The target was a protein from Alphaproteobacteria that contains an Mrr-like N-terminal domain, named after the restriction system protein Mrr. The sequence used may represent just one domain of it. The binding site was mostly helical, with nonpolar side chains lying among charged and polar ones.

Target sequence: MAKTSERELGLAVMQVLASRSEHKAHVRTLIKNVPNYVTLTDDDRNQSATRPNEEVWEQRVRNLKSHHKSDGNVIKDGYVEHAGRGMYKLTDVGVLHLRSKGLL

Starting sequence of the 77-residue minibinder: MARRYTRPLTPREYERMARRAERVLRRLSRSRDPEMQRAYRVLRAAYREFRAAGPSGLEAINYLNRAISRFERLLAQ

This is the structural model for those sequences.
């Protein structure tokens, strides 16, 4: 099965953030909790070609900020913002988006 | 203080809000200032939610209206 789309992975990240105090979390908390909100595929769980001891999906979560220009990226779309040194925050419009999808 | 909407917008009201949002988006997009660039991303996302929800989407309508007012004030500084 193909990798989870950038948008689907982003929705999982948003749901993790929504579950936390002040809708903020460190990327390590995102990595720990994203599997609770999306079914990861075999392709997602392949070992990263460039990062030891990481699966492809983990690398994708860590790369959200650096890929902020990619289509489907939740930072590009304004739903998530970087909040300093590995911290991310769900925006108010990110909350509206989750509600519109029935995920809040 | 921005008006709070409690009923669906008429088609005319809806398109008026859309045009106001689009004007503010254009002004924000001209700036290289990081604060204006952040405002642009927020307003664009709010506008997307507003268009998806339609004239009956009161939460999106009210969020967009407040964002428009806030960013008009930002542009006036």
């Amino acid at each position: 099965m193909a990798k989870t789309s950038e948008r689907e992975l982003g929705l999982a990240v948003m749901q993790v953030l929504a579950s936390r105090s002040e809708h903020k979390a460190h990327v390590r908390t995102l990595i720990k909790n994203v599997p609770n909100y999306v079914t990861l595929t075999d392709d997602d769980r392949n070992q990263s070609a460039t990062r030891p001891n990481e699966e492809v999906w983990e690398q994708r979560v860590r790369n959200l900020k650096s890929h902020h220009k990619s289509d489907g990226n939740v930072i590009k779309d304004g739903y998530v913002e970087h909040a300093g040194r590995g911290m991310y925050k769900l925006t108010d419009v990110g909350v509206l988006h989750l509600r519109s999808k029935g995920l809040l | 203080m921005a008006r709070r909407y409690t009923r669906p917008l008429t088609p005319r009201e809806y398109e008026r809000m859309a045009r106001r949002a689009e004007r503010v988006l254009r002004r924000l997009s001209r700036s290289r200032d990081p604060e204006m660039q952040r405002a642009y991303r927020v307003l664009r996302a709010a506008y997307r939610e507003f268009r998806a929800a339609g004239p009956s989407g009161l939460e999106a309508i009210n969020y967009l209206n407040r964002a428009i007012s806030r960013f008009e004030r930002l542009l006036a500084q």

At the start, the binder met the target with its second and third helices. On helix 2, A45 rested against target V93, R48 donated a hydrogen bond to the backbone of target D77, and E49 hydrogen-bonded to target Y79 and H97. On helix 3, E59 lay against target L96 and formed a salt bridge with target R99, while Y63 covered target D92, V93 and L96. All structures and outcomes described here were predicted by computation, and none was measured in an experiment. Each trial was made from, and compared with, the best design so far, called the baseline.

Trial 1 changed Y to F at position 63, and predicted binding became much stronger. The new ring on helix 3 sat against target D92, V93 and L96, just as the old one had. Phenylalanine lacks only the hydroxyl of tyrosine, so a plausible explanation is that this partly nonpolar patch suited a ring with no polar group to strip of water. F63 entered the baseline.

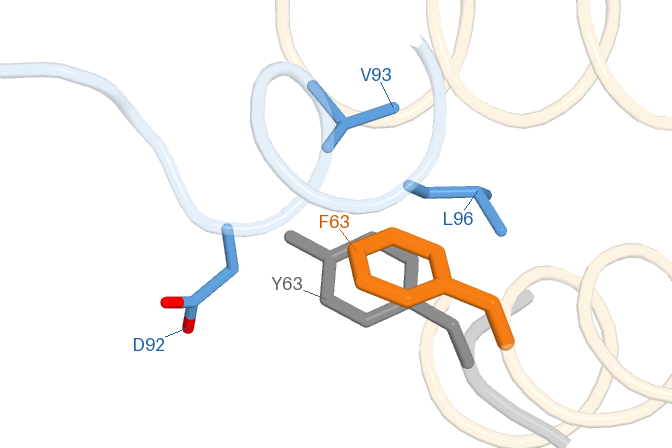
Y to F at binder position 63, with the old side chain in gray, the new one in orange, and target D92, V93 and L96 in blue. Here and below, any dashes link polar atoms that lie close in one sampled model; only those that persist from model to model count as bonds in the text.

Trial 2 combined R to K at position 48 with F to Y at position 63. The variant came out far behind in the prediction. In the baseline, binder R48 formed a salt bridge with target D77, whereas K48 only grazed target Y79 despite having the same charge. Y63 kept the ring's usual neighbors. Restoring the hydroxyl probably hurt, given the first trial, so the separate cost of lysine could not be judged.

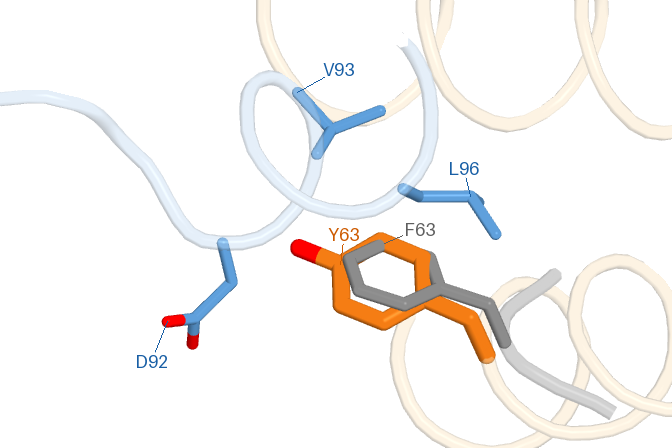
F to Y at binder position 63, beside target D92, V93 and L96.

In trial 3, E to Q at position 59 gave a design predicted to bind much more weakly. The glutamate on helix 3 had leaned on target L96 and paired with target R99, but glutamine made only faint contact with either. The two side chains are nearly the same size, which suggested that the negative charge helped hold this residue against the target.

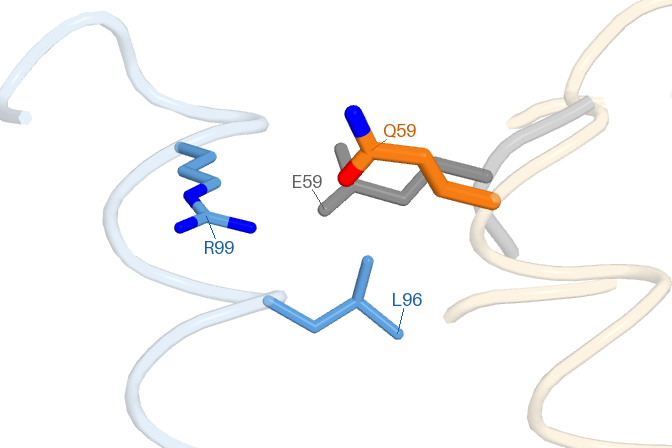
E to Q at binder position 59, with target L96 and R99.

Trial 4 changed E to D at position 59, and predicted binding was weaker. Aspartate preserved the charge, yet it lost the salt bridge to target R99 and scarcely reached target L96. Being one methylene shorter, it probably could not place its carboxylate where glutamate did. The baseline kept E59.

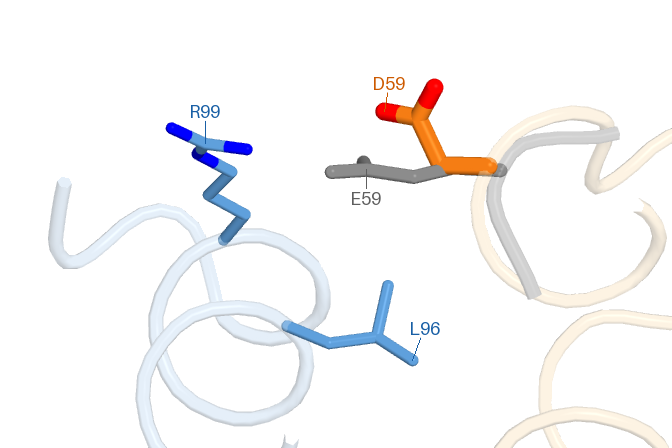
E to D at binder position 59, with target L96 and R99.

With A to M at position 45, trial 5 fell far behind in the prediction. The alanine methyl on helix 2 had fitted against target V93, and with methionine the binder could not be placed reliably. There were thus no new contacts to interpret, although a long side chain may have been too bulky where the helix ran close to the target.

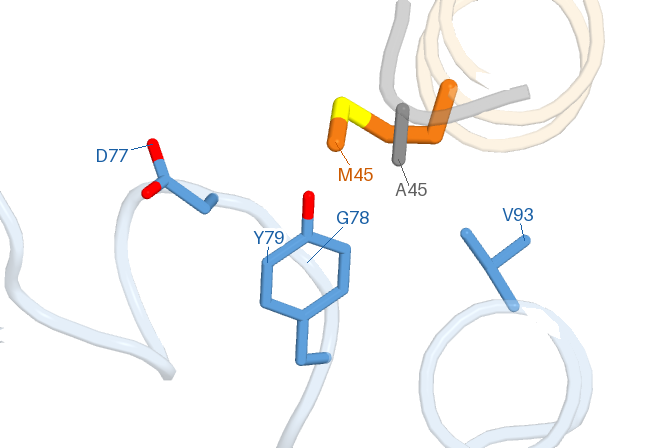
A to M at binder position 45, shown with target D77, G78, Y79 and V93.

Trial 6 changed V to I at position 42, and the design was predicted to bind more tightly. Valine at this helix 2 position had made no consistent contact, while isoleucine lightly brushed target E81 and V93. Nearby, binder R38 gained contact with target E81, and binder R41 with target K76. The extra carbon may have helped this stretch of helix settle against the site. I42 was carried forward.

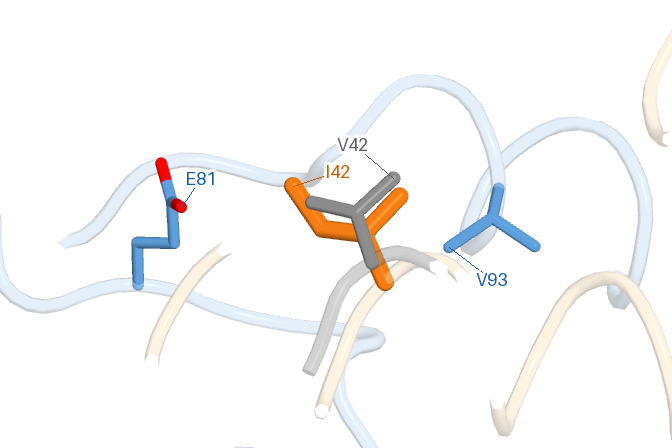
V to I at binder position 42, beside target E81 and V93.

Trial 7 paired Y to F at position 40 with I to V at position 42, and it came out behind in the prediction. Neither ring at position 40 on helix 2 engaged the target steadily. V42 retained a slight touch on target V93 but not on target E81, and binder R38 also stopped resting against E81. This was consistent with undoing the previous gain, although an effect of F40 could not be excluded.

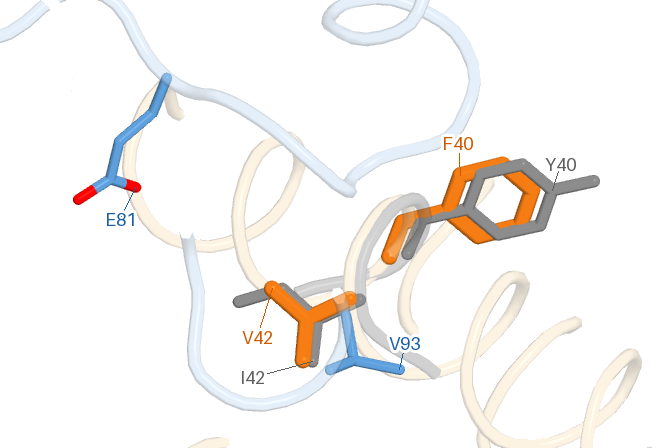
I to V at binder position 42 and Y to F at position 40, with target E81 and V93.

Trial 8 made two changes on helix 2, R to T at position 41 and E to H at position 49. Predicted binding was much weaker. R41 had rested on target K76, whereas T41 only skimmed target residues I75 to G78. E49 had hydrogen-bonded to target Y79, H97 and S100; histidine lay against Y79, L96 and H97 but kept only the bond to H97. Packing was also lost between binder R38 and target E81, and between binder A45 and target Y79. The thinner hydrogen-bond network was a likely contributor, but the two changes were not separated.

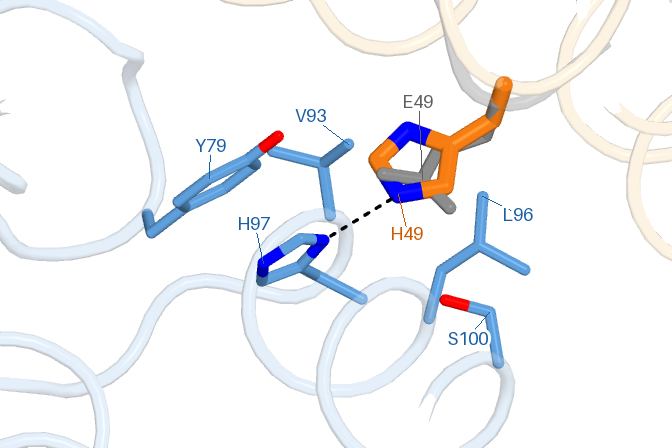
E to H at binder position 49, among target Y79, V93, L96, H97 and S100.

In trial 9, M to L at position 17 left predicted binding about the same. This helix 1 position had no lasting contact with the target in either form, and the binder apparently tolerated one nonpolar side chain in place of another. M17 stayed in the baseline.

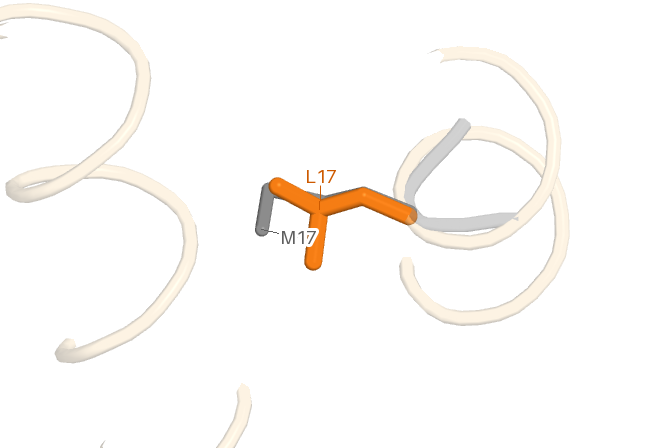
M to L at binder position 17, with no target residue near enough to be drawn.

Trial 10 combined Y to R at position 14 with F to M at position 50, and the pair came out ahead in the prediction. Neither position 14 on helix 1 nor position 50 on helix 2 touched the target consistently, before or after. The contacts therefore did not explain the gain, and neither change could be credited alone. Both joined the baseline.

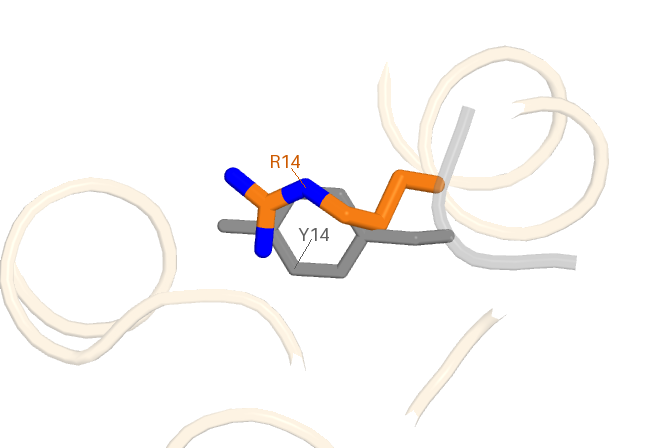
Y to R at binder position 14, with no target residue close enough to appear.

Trial 11 changed R to Q at position 48, and the variant was predicted to bind more weakly. In this baseline, arginine hydrogen-bonded to target Y79 and to the backbone of target D77. Glutamine managed only a glancing contact with Y79. Its shorter, neutral side chain was presumably a poor substitute for a long, positively charged donor next to an acidic residue.

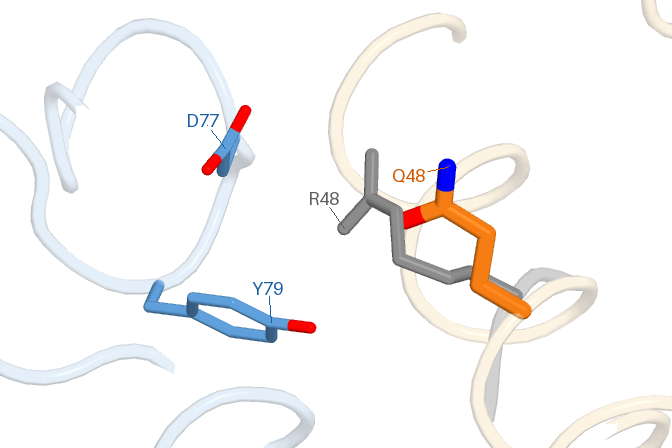
R to Q at binder position 48, beside target D77 and Y79.

Trial 12, R to Y at position 38, finished about level with the baseline in the prediction. The arginine on helix 2 had formed a salt bridge with target E81. Tyrosine instead lay against E81 and hydrogen-bonded to it, while binder I42 picked up a contact with target T91. The new interactions seemed to offset the lost charge pair, and R38 was retained.

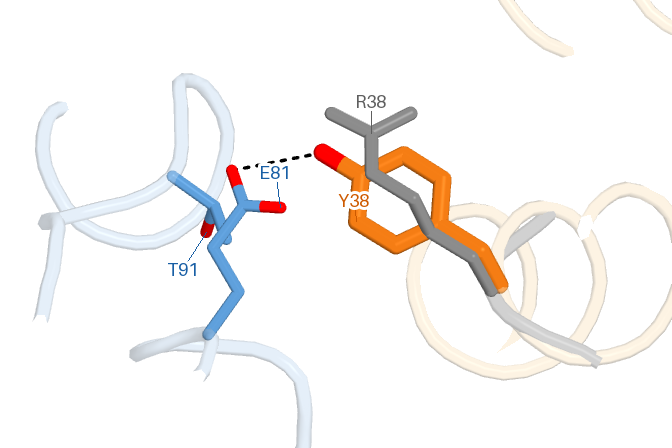
R to Y at binder position 38, with target E81 and T91.

In trial 13, E to K at position 49 made predicted binding much weaker. Glutamate had hydrogen-bonded to target Y79 and H97 while lying against L96 and H97, and the lysine variant had no dependable bound arrangement. Lysine reverses the charge and its ammonium group cannot accept hydrogen bonds, so the result suggested that this part of the target favored a carboxylate.

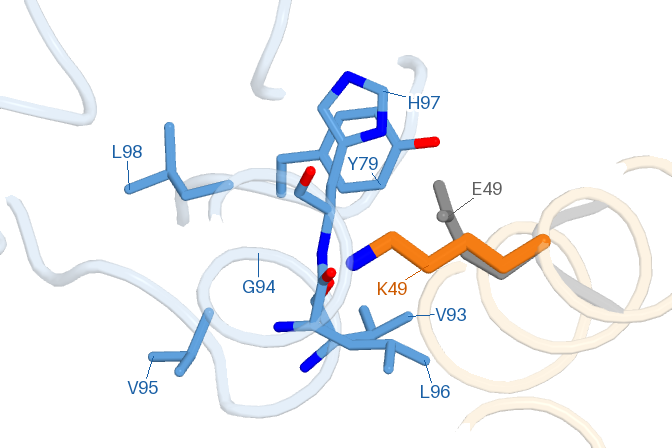
E to K at binder position 49, with the variant laid onto the earlier design's pose near target Y79, V93, L96 and H97.

Trial 14 changed R to N at position 38 and A to L at position 46, and the design landed far behind in the prediction. Beforehand, R38 had paired with target E81, and A46, also on helix 2, had just reached target V93. Afterward, the binder's placement was uncertain. Loss of the salt bridge, crowding by leucine, or both could have been responsible.

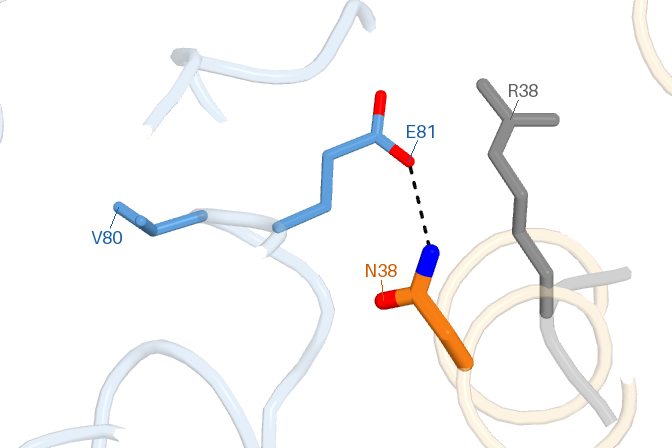
R to N at binder position 38, shown with target V80 and E81.

Trial 15 combined R to A at position 41 with A to G at position 45. This variant was predicted to bind much more weakly. R41 had lightly touched target I75 to G78, and A45 had nestled against target Y79 and V93, but no trustworthy complex emerged after the changes. Glycine removes the packing methyl and tends to destabilize helices, which offered one explanation, though shortening R41 may also have mattered.

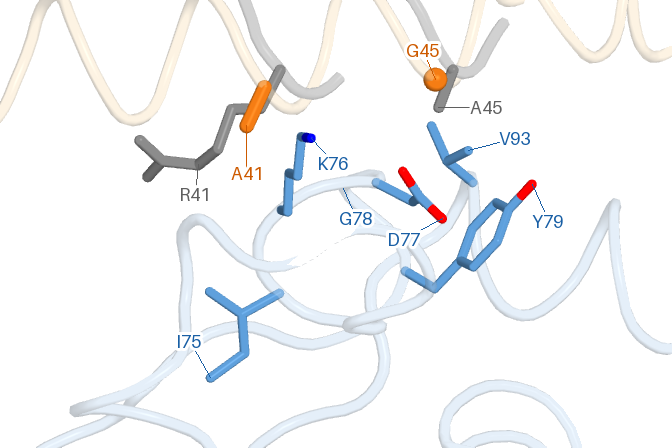
R to A at binder position 41 and A to G at position 45, with target I75 to Y79 and V93.

Trial 16 changed E to Y at position 59, and predicted binding was far weaker. Tyrosine lay against target L96 and R99 and even hydrogen-bonded to R99, but the salt bridge was gone. A neutral hydrogen bond and aromatic packing apparently could not replace the charge pair here.

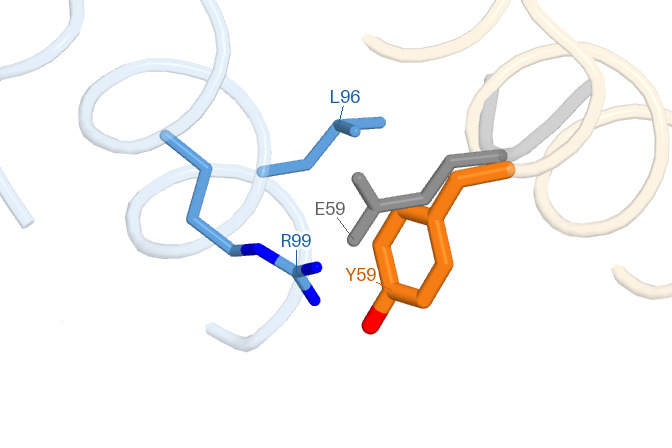
E to Y at binder position 59, with target L96 and R99.

Trial 17 paired R to H at position 44 with A to L at position 60, and it came out far behind in the prediction. R44 on helix 2 had made marginal contact with target K76, as had A60 on helix 3 with target L96. The variant could not be positioned with confidence. Leucine may have crowded the interface, but its effect could not be distinguished from that of histidine.

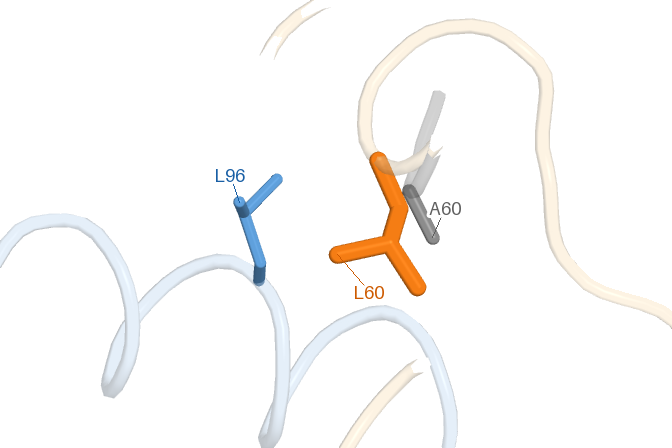
A to L at binder position 60, beside target L96.

In trial 18, E to S at position 59 yielded a design predicted to bind more weakly. Serine hardly met target L96 and made no salt bridge with target R99, a loss common to every replacement at this position. The contacts did not explain why serine and aspartate cost less than glutamine and tyrosine.

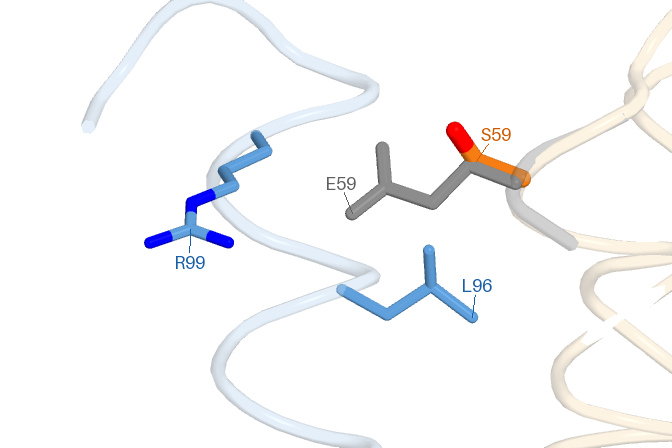
E to S at binder position 59, with target L96 and R99.

The best design overall was the baseline established in trial 10. It carried Y to R at position 14, V to I at position 42, F to M at position 50 and Y to F at position 63. It was predicted to bind much more tightly than the starting design, and its interface was modelled with confidence.

Final sequence: MARRYTRPLTPRERERMARRAERVLRRLSRSRDPEMQRAYRILRAAYREMRAAGPSGLEAINFLNRAISRFERLLAQ

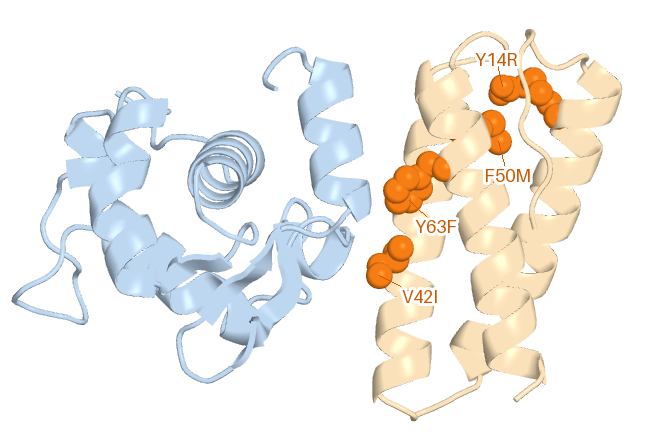
The whole final complex, with the target in pale blue, the binder in pale orange, and side chains that differ from the start as orange spheres.

The predictions favored a binder with close nonpolar packing flanked by well-placed polar groups. The packing came from F63 against target D92, V93 and L96, and from the small A45 against target Y79 and V93, with isoleucine preferred to valine at binder position 42. Around these, the favored binder residues were E49 for hydrogen bonds to target Y79 and H97, R48 for target Y79 and the D77 backbone, and E59 for the charge and reach to pair with target R99. Binder position 38 accepted either arginine or tyrosine opposite target E81.

The predictions argued against a ring hydroxyl at binder position 63, a bulky methionine at 45, a positive charge at 49, and shorter or neutral replacements at 48 and 59. Glycine at 45 and leucine at 46 or 60 also looked unfavorable, with less certainty because each was tried only alongside another change.